# Side-chain edits in a minibinder against a DUF433 domain-containing protein

The starting design was a 94-residue minibinder modelled with its first and third helices against a largely helical surface of a DUF433 domain-containing protein. All structures and binding outcomes described here were computed, not measured.

Target sequence: MTLAQDRIVIDPAVLGGQPVIRGTTITVESVIGLMADGWKEPDILAKHPALAPADIAACLSYARDLVHAKKVFPEA

Starting design: DNMTPEELALLARIIRLLIKLITKVVREGVREAIAKGGKVESEAEEQNAKDIKEMAKLHPKLIKAAKKGGILSEEALELFVELASIYEGIMARQ

Modelled complex:
């Protein structure tokens, strides 16, 4: 079990099944978007006080795991 | 099937954002290395500098692969995984 799976959850009834950080409605995509816009960890945590630094790292790990699953099972 | 069209669309959006992030990290890291003249003051700084050099080597390959076959092409995804893994190491040393 990876750290991303412990911290990232999917509920089909929430936000159309988009992956979110456990205990929040903050999506993985939104956190990565802030990083891509140049936001650093302290600023992201200030915007989303419910997050821990490990949650931000989990978003990256989740994306990598998703890509890895796509590579292993490409016929899907 | 393993991934729905919605999941593939989400994956593509996330990868585009991460490519943008990686571009910024490489540009900033290279500028910093030039400004320092290659000086490092710790083992962590030394490893981060090595990681930036490796990312700078891989980044143009990712851009080329993405332009050739798309961001979800096998080659682009392989390069993305490698770059993301290196960047995760840099983040862990902060």

Along binder helix 1, L17, L18 and L21 covered the target stretch from I32 to A36, while R13, K20 and E28 formed salt bridges with target E29, D37 and K40, respectively. On helix 3, L77, F80 and V81 gathered around target V67, and E88 engaged target S61 and R64.

Each mutant was made from, and compared with, the working design, meaning the best design up to that point. Edits were carried forward only where stated.

## R13Y and S85E

Predicted binding was weaker with R13Y in helix 1 and S85E in helix 3. Tyrosine still lay against target E29 but could not supply arginine's salt bridge, and binder L10 lost contact with E29. Glutamate 85 only grazed target R64, to which serine had hydrogen-bonded. Either lost polar interaction could have contributed.

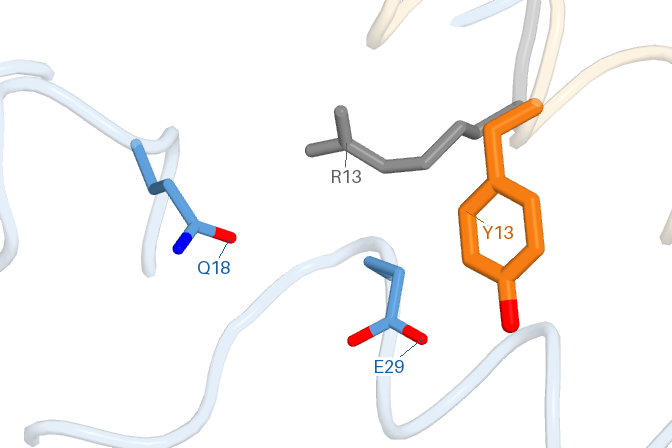
Binder edit R13Y is shown with target Q18 and E29, with the old side chain gray, the new one orange and target residues blue. Throughout, dashed lines are the polar contacts of just the one model drawn; only those that persist from model to model count as bonds in the text.

## R13M and L21F

Pairing R13M with L21F, both in helix 1, was expected to reduce affinity. Phenylalanine kept leucine's contacts with target M35 and A36. Methionine touched target E29 without a salt bridge, while binder L10 and I14 lost touch with that residue. Both replacements of R13 thus hinted that its charge mattered, although neither was tested alone.

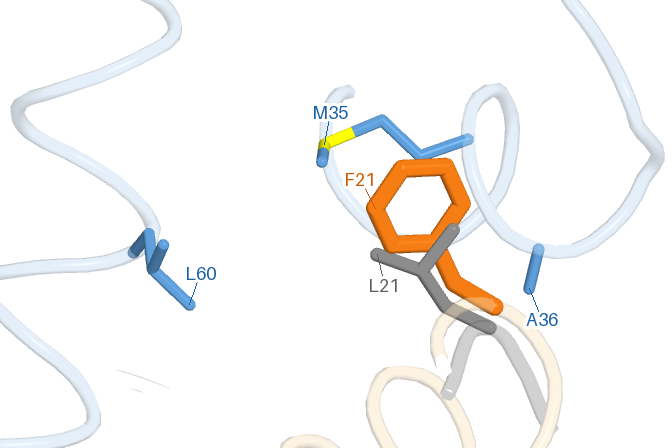
Binder edit L21F is shown with target M35, A36 and L60.

## M91I

The helix 3 edit M91I was predicted to be neutral. Methionine had rested on target A57 and L60, whereas the shorter, branched isoleucine scarcely reached L60. Binder V81 gained contact with target H68, so the lost packing may have been either unimportant or offset.

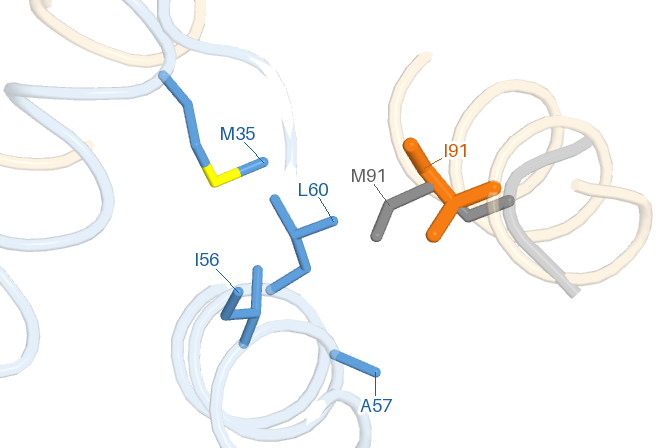
Binder edit M91I appears beside target M35, I56, A57 and L60.

## L8E

Introducing L8E in helix 1 left predicted binding about the same. Leucine's packing against target K70 gave way to a salt bridge. Lysine offers both a hydrocarbon stem and a charged tip, and the two ways of engaging it appeared comparable here.

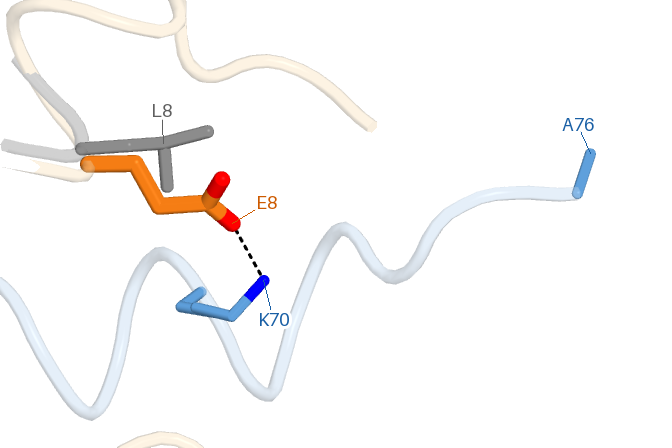
Binder edit L8E is drawn with target K70 and A76.

## L10Y

The helix 1 edit L10Y was expected to enhance affinity, and it entered the working design. Leucine had contacted target P19 and E29; tyrosine spanned from P19, in a loop, to L66, in a target helix. Binder L11 also gained target V67, and I14 gained target I32 and A63, although R13 lost its packing on target E29. The larger ring plausibly filled the space between loop and helix more fully.

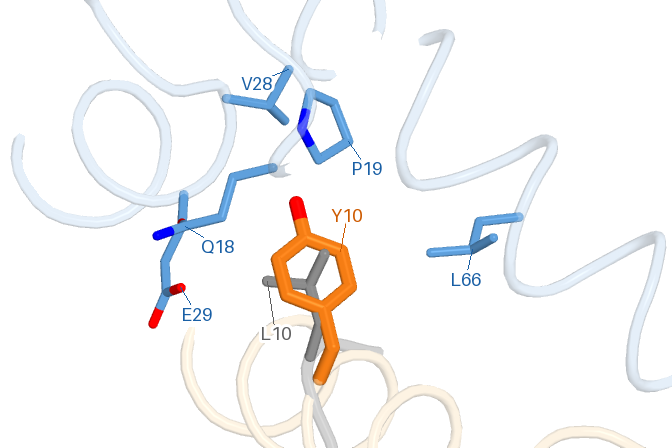
Binder edit L10Y is shown among target Q18, P19, V28, E29 and L66.

## K24R and A84V

Together, K24R in helix 1 and A84V in helix 3 gave a predicted gain, and both were kept. Lysine had lain against target A36, D37 and G38; arginine retained D37 and G38 and hydrogen-bonded to the A36 backbone. Valine, like alanine, met target R64, but with more nonpolar surface to offer. Either edit might have outweighed the loss of binder S85's hydrogen bond to target R64 and of I14's contact with target A63.

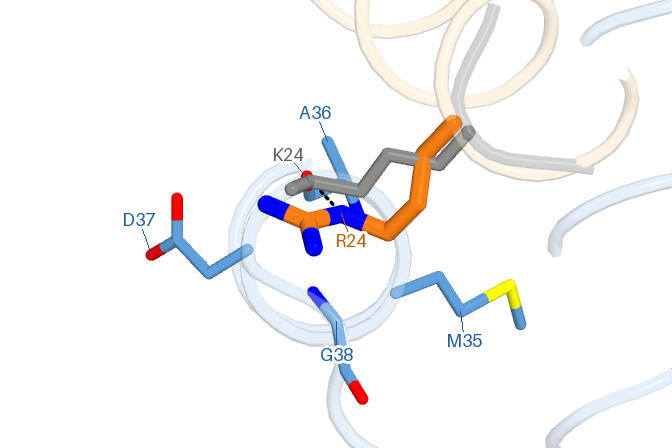
Binder edit K24R appears with target M35, A36, D37 and G38.

## M3E

No appreciable change in affinity was predicted for M3E, in the binder's N-terminal loop. Methionine had leaned on target K70, while glutamate merely brushed target K71, V72 and F73. The original contact apparently contributed little.

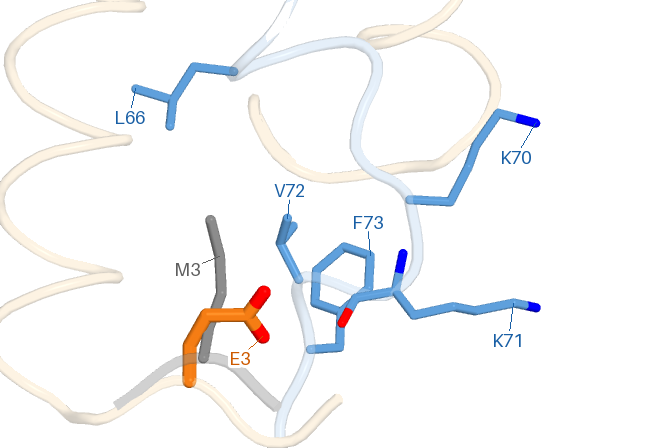
Binder edit M3E is drawn beside target L66, K70, K71, V72 and F73.

## K20V

With K20V in helix 1, predicted binding held steady. Valine preserved the contact with target A36 but gave up the salt bridge to target D37, on which binder R24 also stopped resting. That ion pair seemed dispensable, perhaps because water competed well for its charges.

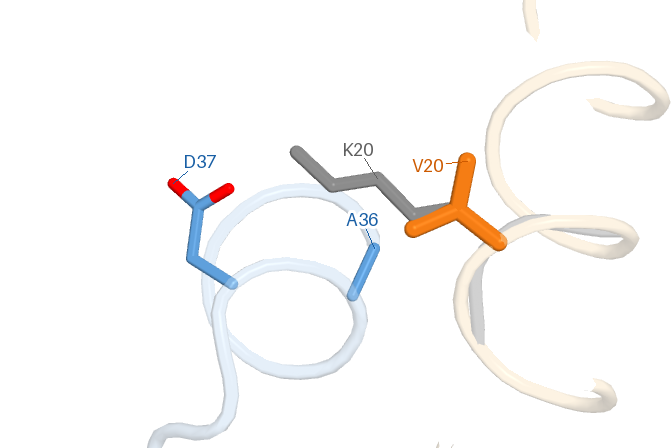
Binder edit K20V is shown with target A36 and D37.

## E74D

Shortening an acidic side chain in helix 3 through E74D was predicted to be neutral. Glutamate had no persistent target contact, and aspartate only skimmed target P74, consistent with a position outside the main interface.

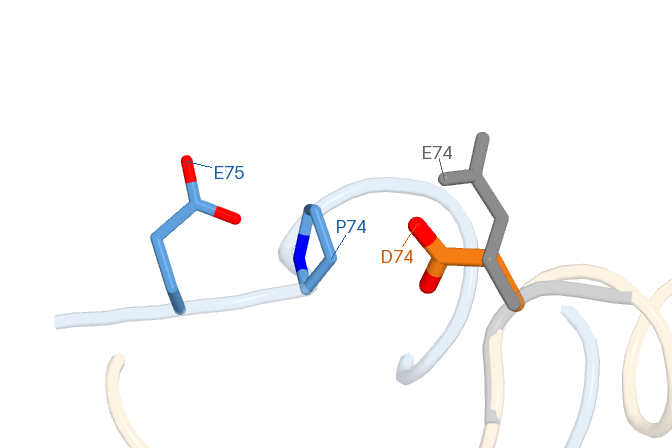
Binder edit E74D appears near target P74 and E75.

## M3L

The loop mutant M3L was expected to bind about as well as the working design. Leucine kept only a trace of methionine's contact with target K70. Since neither an acidic nor a hydrophobic replacement mattered, this position appeared permissive.

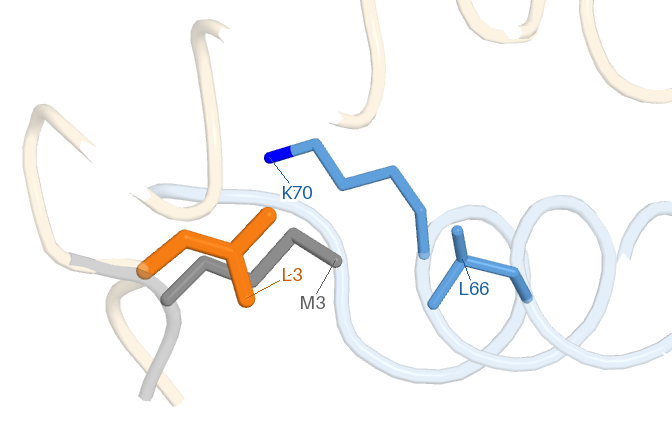
Binder edit M3L is drawn with target L66 and K70.

## I14A and V84E

Combining I14A in helix 1 with V84E in helix 3 produced a large predicted loss. Isoleucine had packed against target E29 and I32, and valine against target R64. The mutant could not be placed reliably on the target, so its contacts offered no explanation. Removing nonpolar bulk from one helix while adding charge to the other may have undermined both, but the effects were not separated.

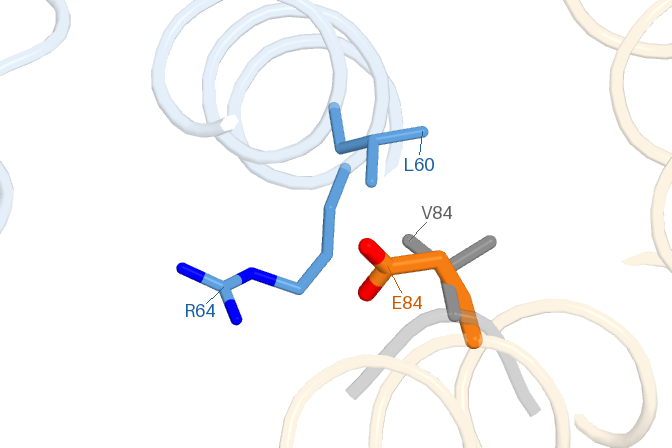
Binder edit V84E is shown with target L60 and R64.

## E88D

The helix 3 edit E88D was predicted to be deleterious. Glutamate had packed against target L60 and R64, hydrogen-bonded to S61 and formed a salt bridge with R64. Aspartate retained only the salt bridge, and new contacts from binder D1 and I14 did not compensate. Charge alone seemed insufficient without the reach of glutamate's extra methylene.

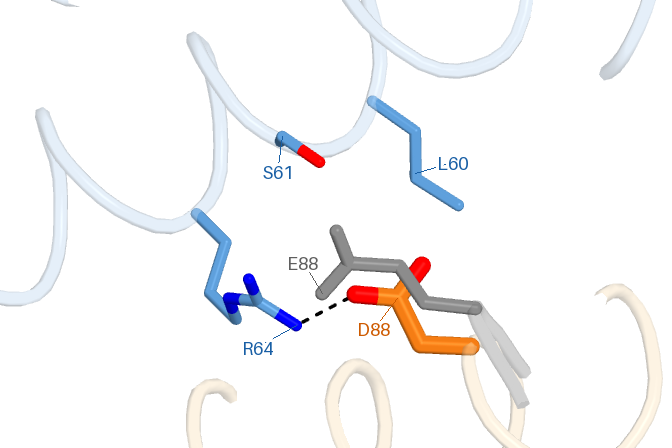
Binder edit E88D appears with target L60, S61 and R64.

## E41V and E78D

Predicted affinity was essentially unchanged by E41V, in a loop, combined with E78D in helix 3. Position 41 made no lasting target contact in either form. At position 78, packing against target K71 was exchanged for a salt bridge, with no evident advantage.

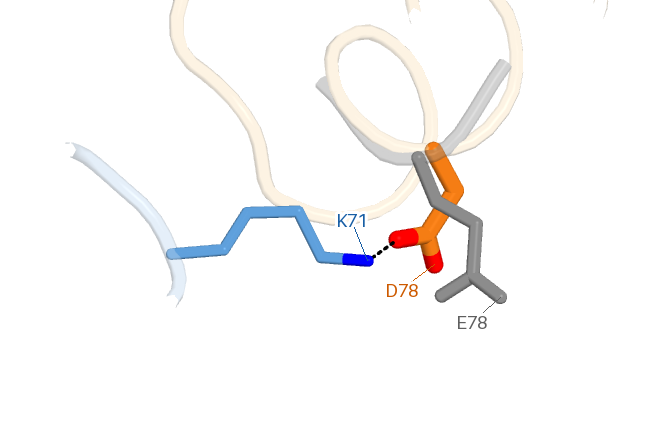
Binder edit E78D is drawn beside target K71.

## L21W

Predicted binding weakened with L21W in helix 1. Tryptophan kept target M35 and A36 and also reached L60, while binder L18 and F80 gained contacts. However, binder L11, R24 and V81 lost their packing on target V67, D37 and H68, respectively. The bulky indole may have improved its own coverage at the expense of the overall fit.

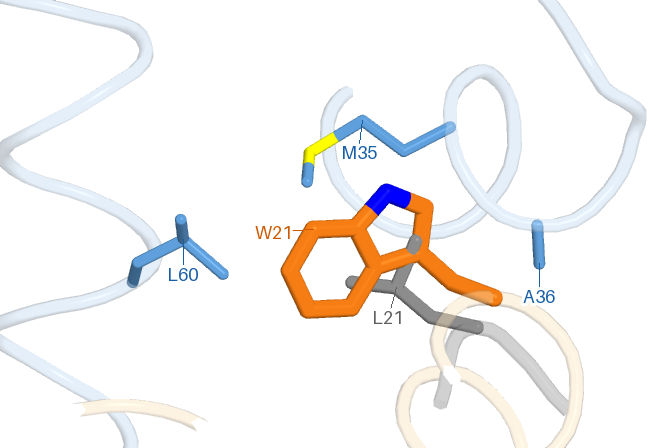
Binder edit L21W is shown against target M35, A36 and L60.

## F80L

In helix 3, F80L was predicted to be beneficial and was carried forward. In the working design, phenylalanine had made only marginal contact with target V67, whereas leucine settled against it. Binder Y10 also gained target E29, and I14 regained target A63. The smaller side chain may have let both helices seat more closely.

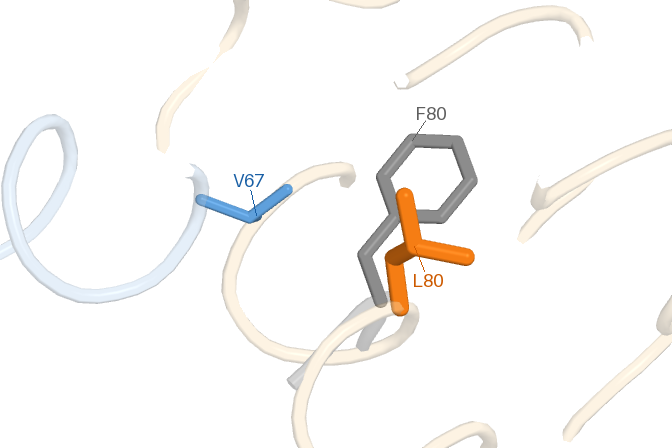
Binder edit F80L appears beside target V67.

## L18K

The helix 1 edit L18K was expected to reduce affinity sharply. Lysine retained leucine's contact with target A63 and added a hydrogen bond to the target L60 backbone. Yet binder Y10, L80 and V84 lost target E29, V67 and R64, respectively. The likely cost was burying a charge in a nonpolar region, which a hydrogen bond seldom repays.

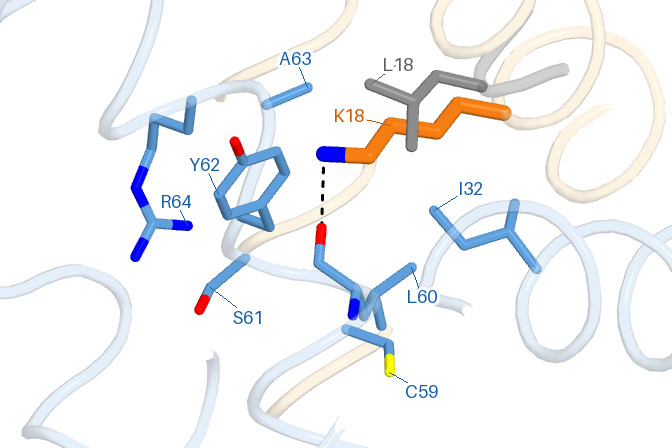
Binder edit L18K is drawn among target I32, C59, L60, S61, Y62, A63 and R64.

## G69Q and E78D

The mutant carrying G69Q in helix 2 and E78D in helix 3 showed neither a predicted gain nor a loss. Position 69 had no consistent target contact before or after. Aspartate 78 kept the packing on target K71 and added a salt bridge, but binder L77 and L80 lost target K70 and V67, respectively, possibly cancelling any benefit.

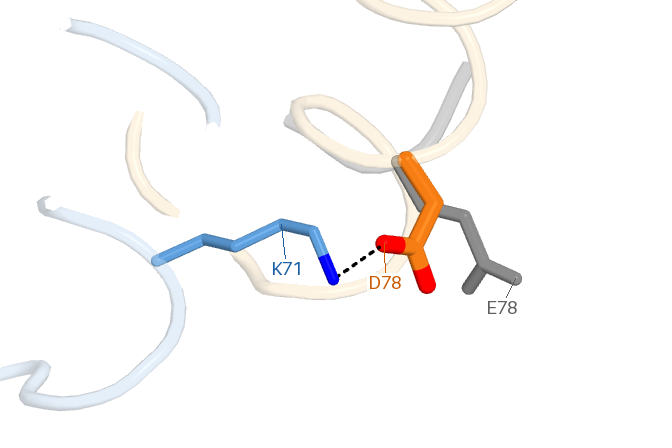
Binder edit E78D is shown with target K71.

## The design with L10Y, K24R, F80L and A84V

The best design overall carried L10Y, K24R, F80L and A84V. Its predicted binding was far stronger than that of the start, and its interface was modelled with confidence.

Final design: DNMTPEELAYLARIIRLLIKLITRVVREGVREAIAKGGKVESEAEEQNAKDIKEMAKLHPKLIKAAKKGGILSEEALELLVELVSIYEGIMARQ

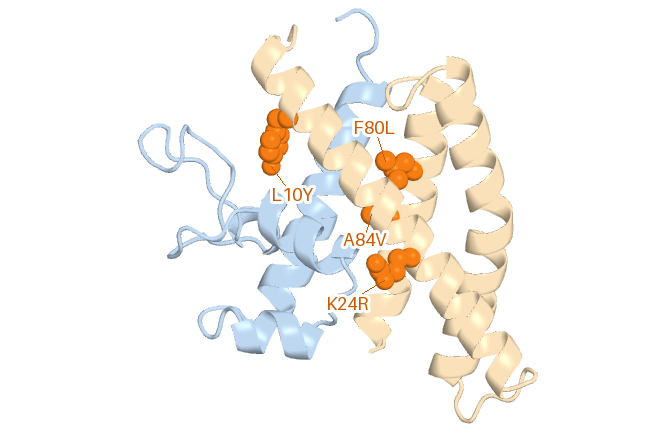
The final complex is shown with the target pale blue, the binder pale orange and side chains that differ from the start as orange spheres.

The predictions favored a closely fitted nonpolar center, with binder I14, L18 and L21 covering target A63, M35 and A36, and L80 meeting target V67. Size preferences were local: tyrosine suited position 10, between target P19 and L66, whereas leucine was preferred to phenylalanine at 80 and to tryptophan at 21. Arginine at 24 and valine at 84 were favored as a pair.

Among polar contacts, the predictions favored glutamate at binder position 88, long enough to engage both target S61 and R64, and probably arginine at 13, opposite target E29. Binder positions 3, 8, 20, 74, 78 and 91 tolerated the replacements tried. The changes to avoid, as modelled, were a positive charge at 18, a shorter acid at 88, excess bulk at 21, and a small residue at 14 combined with an acid at 84.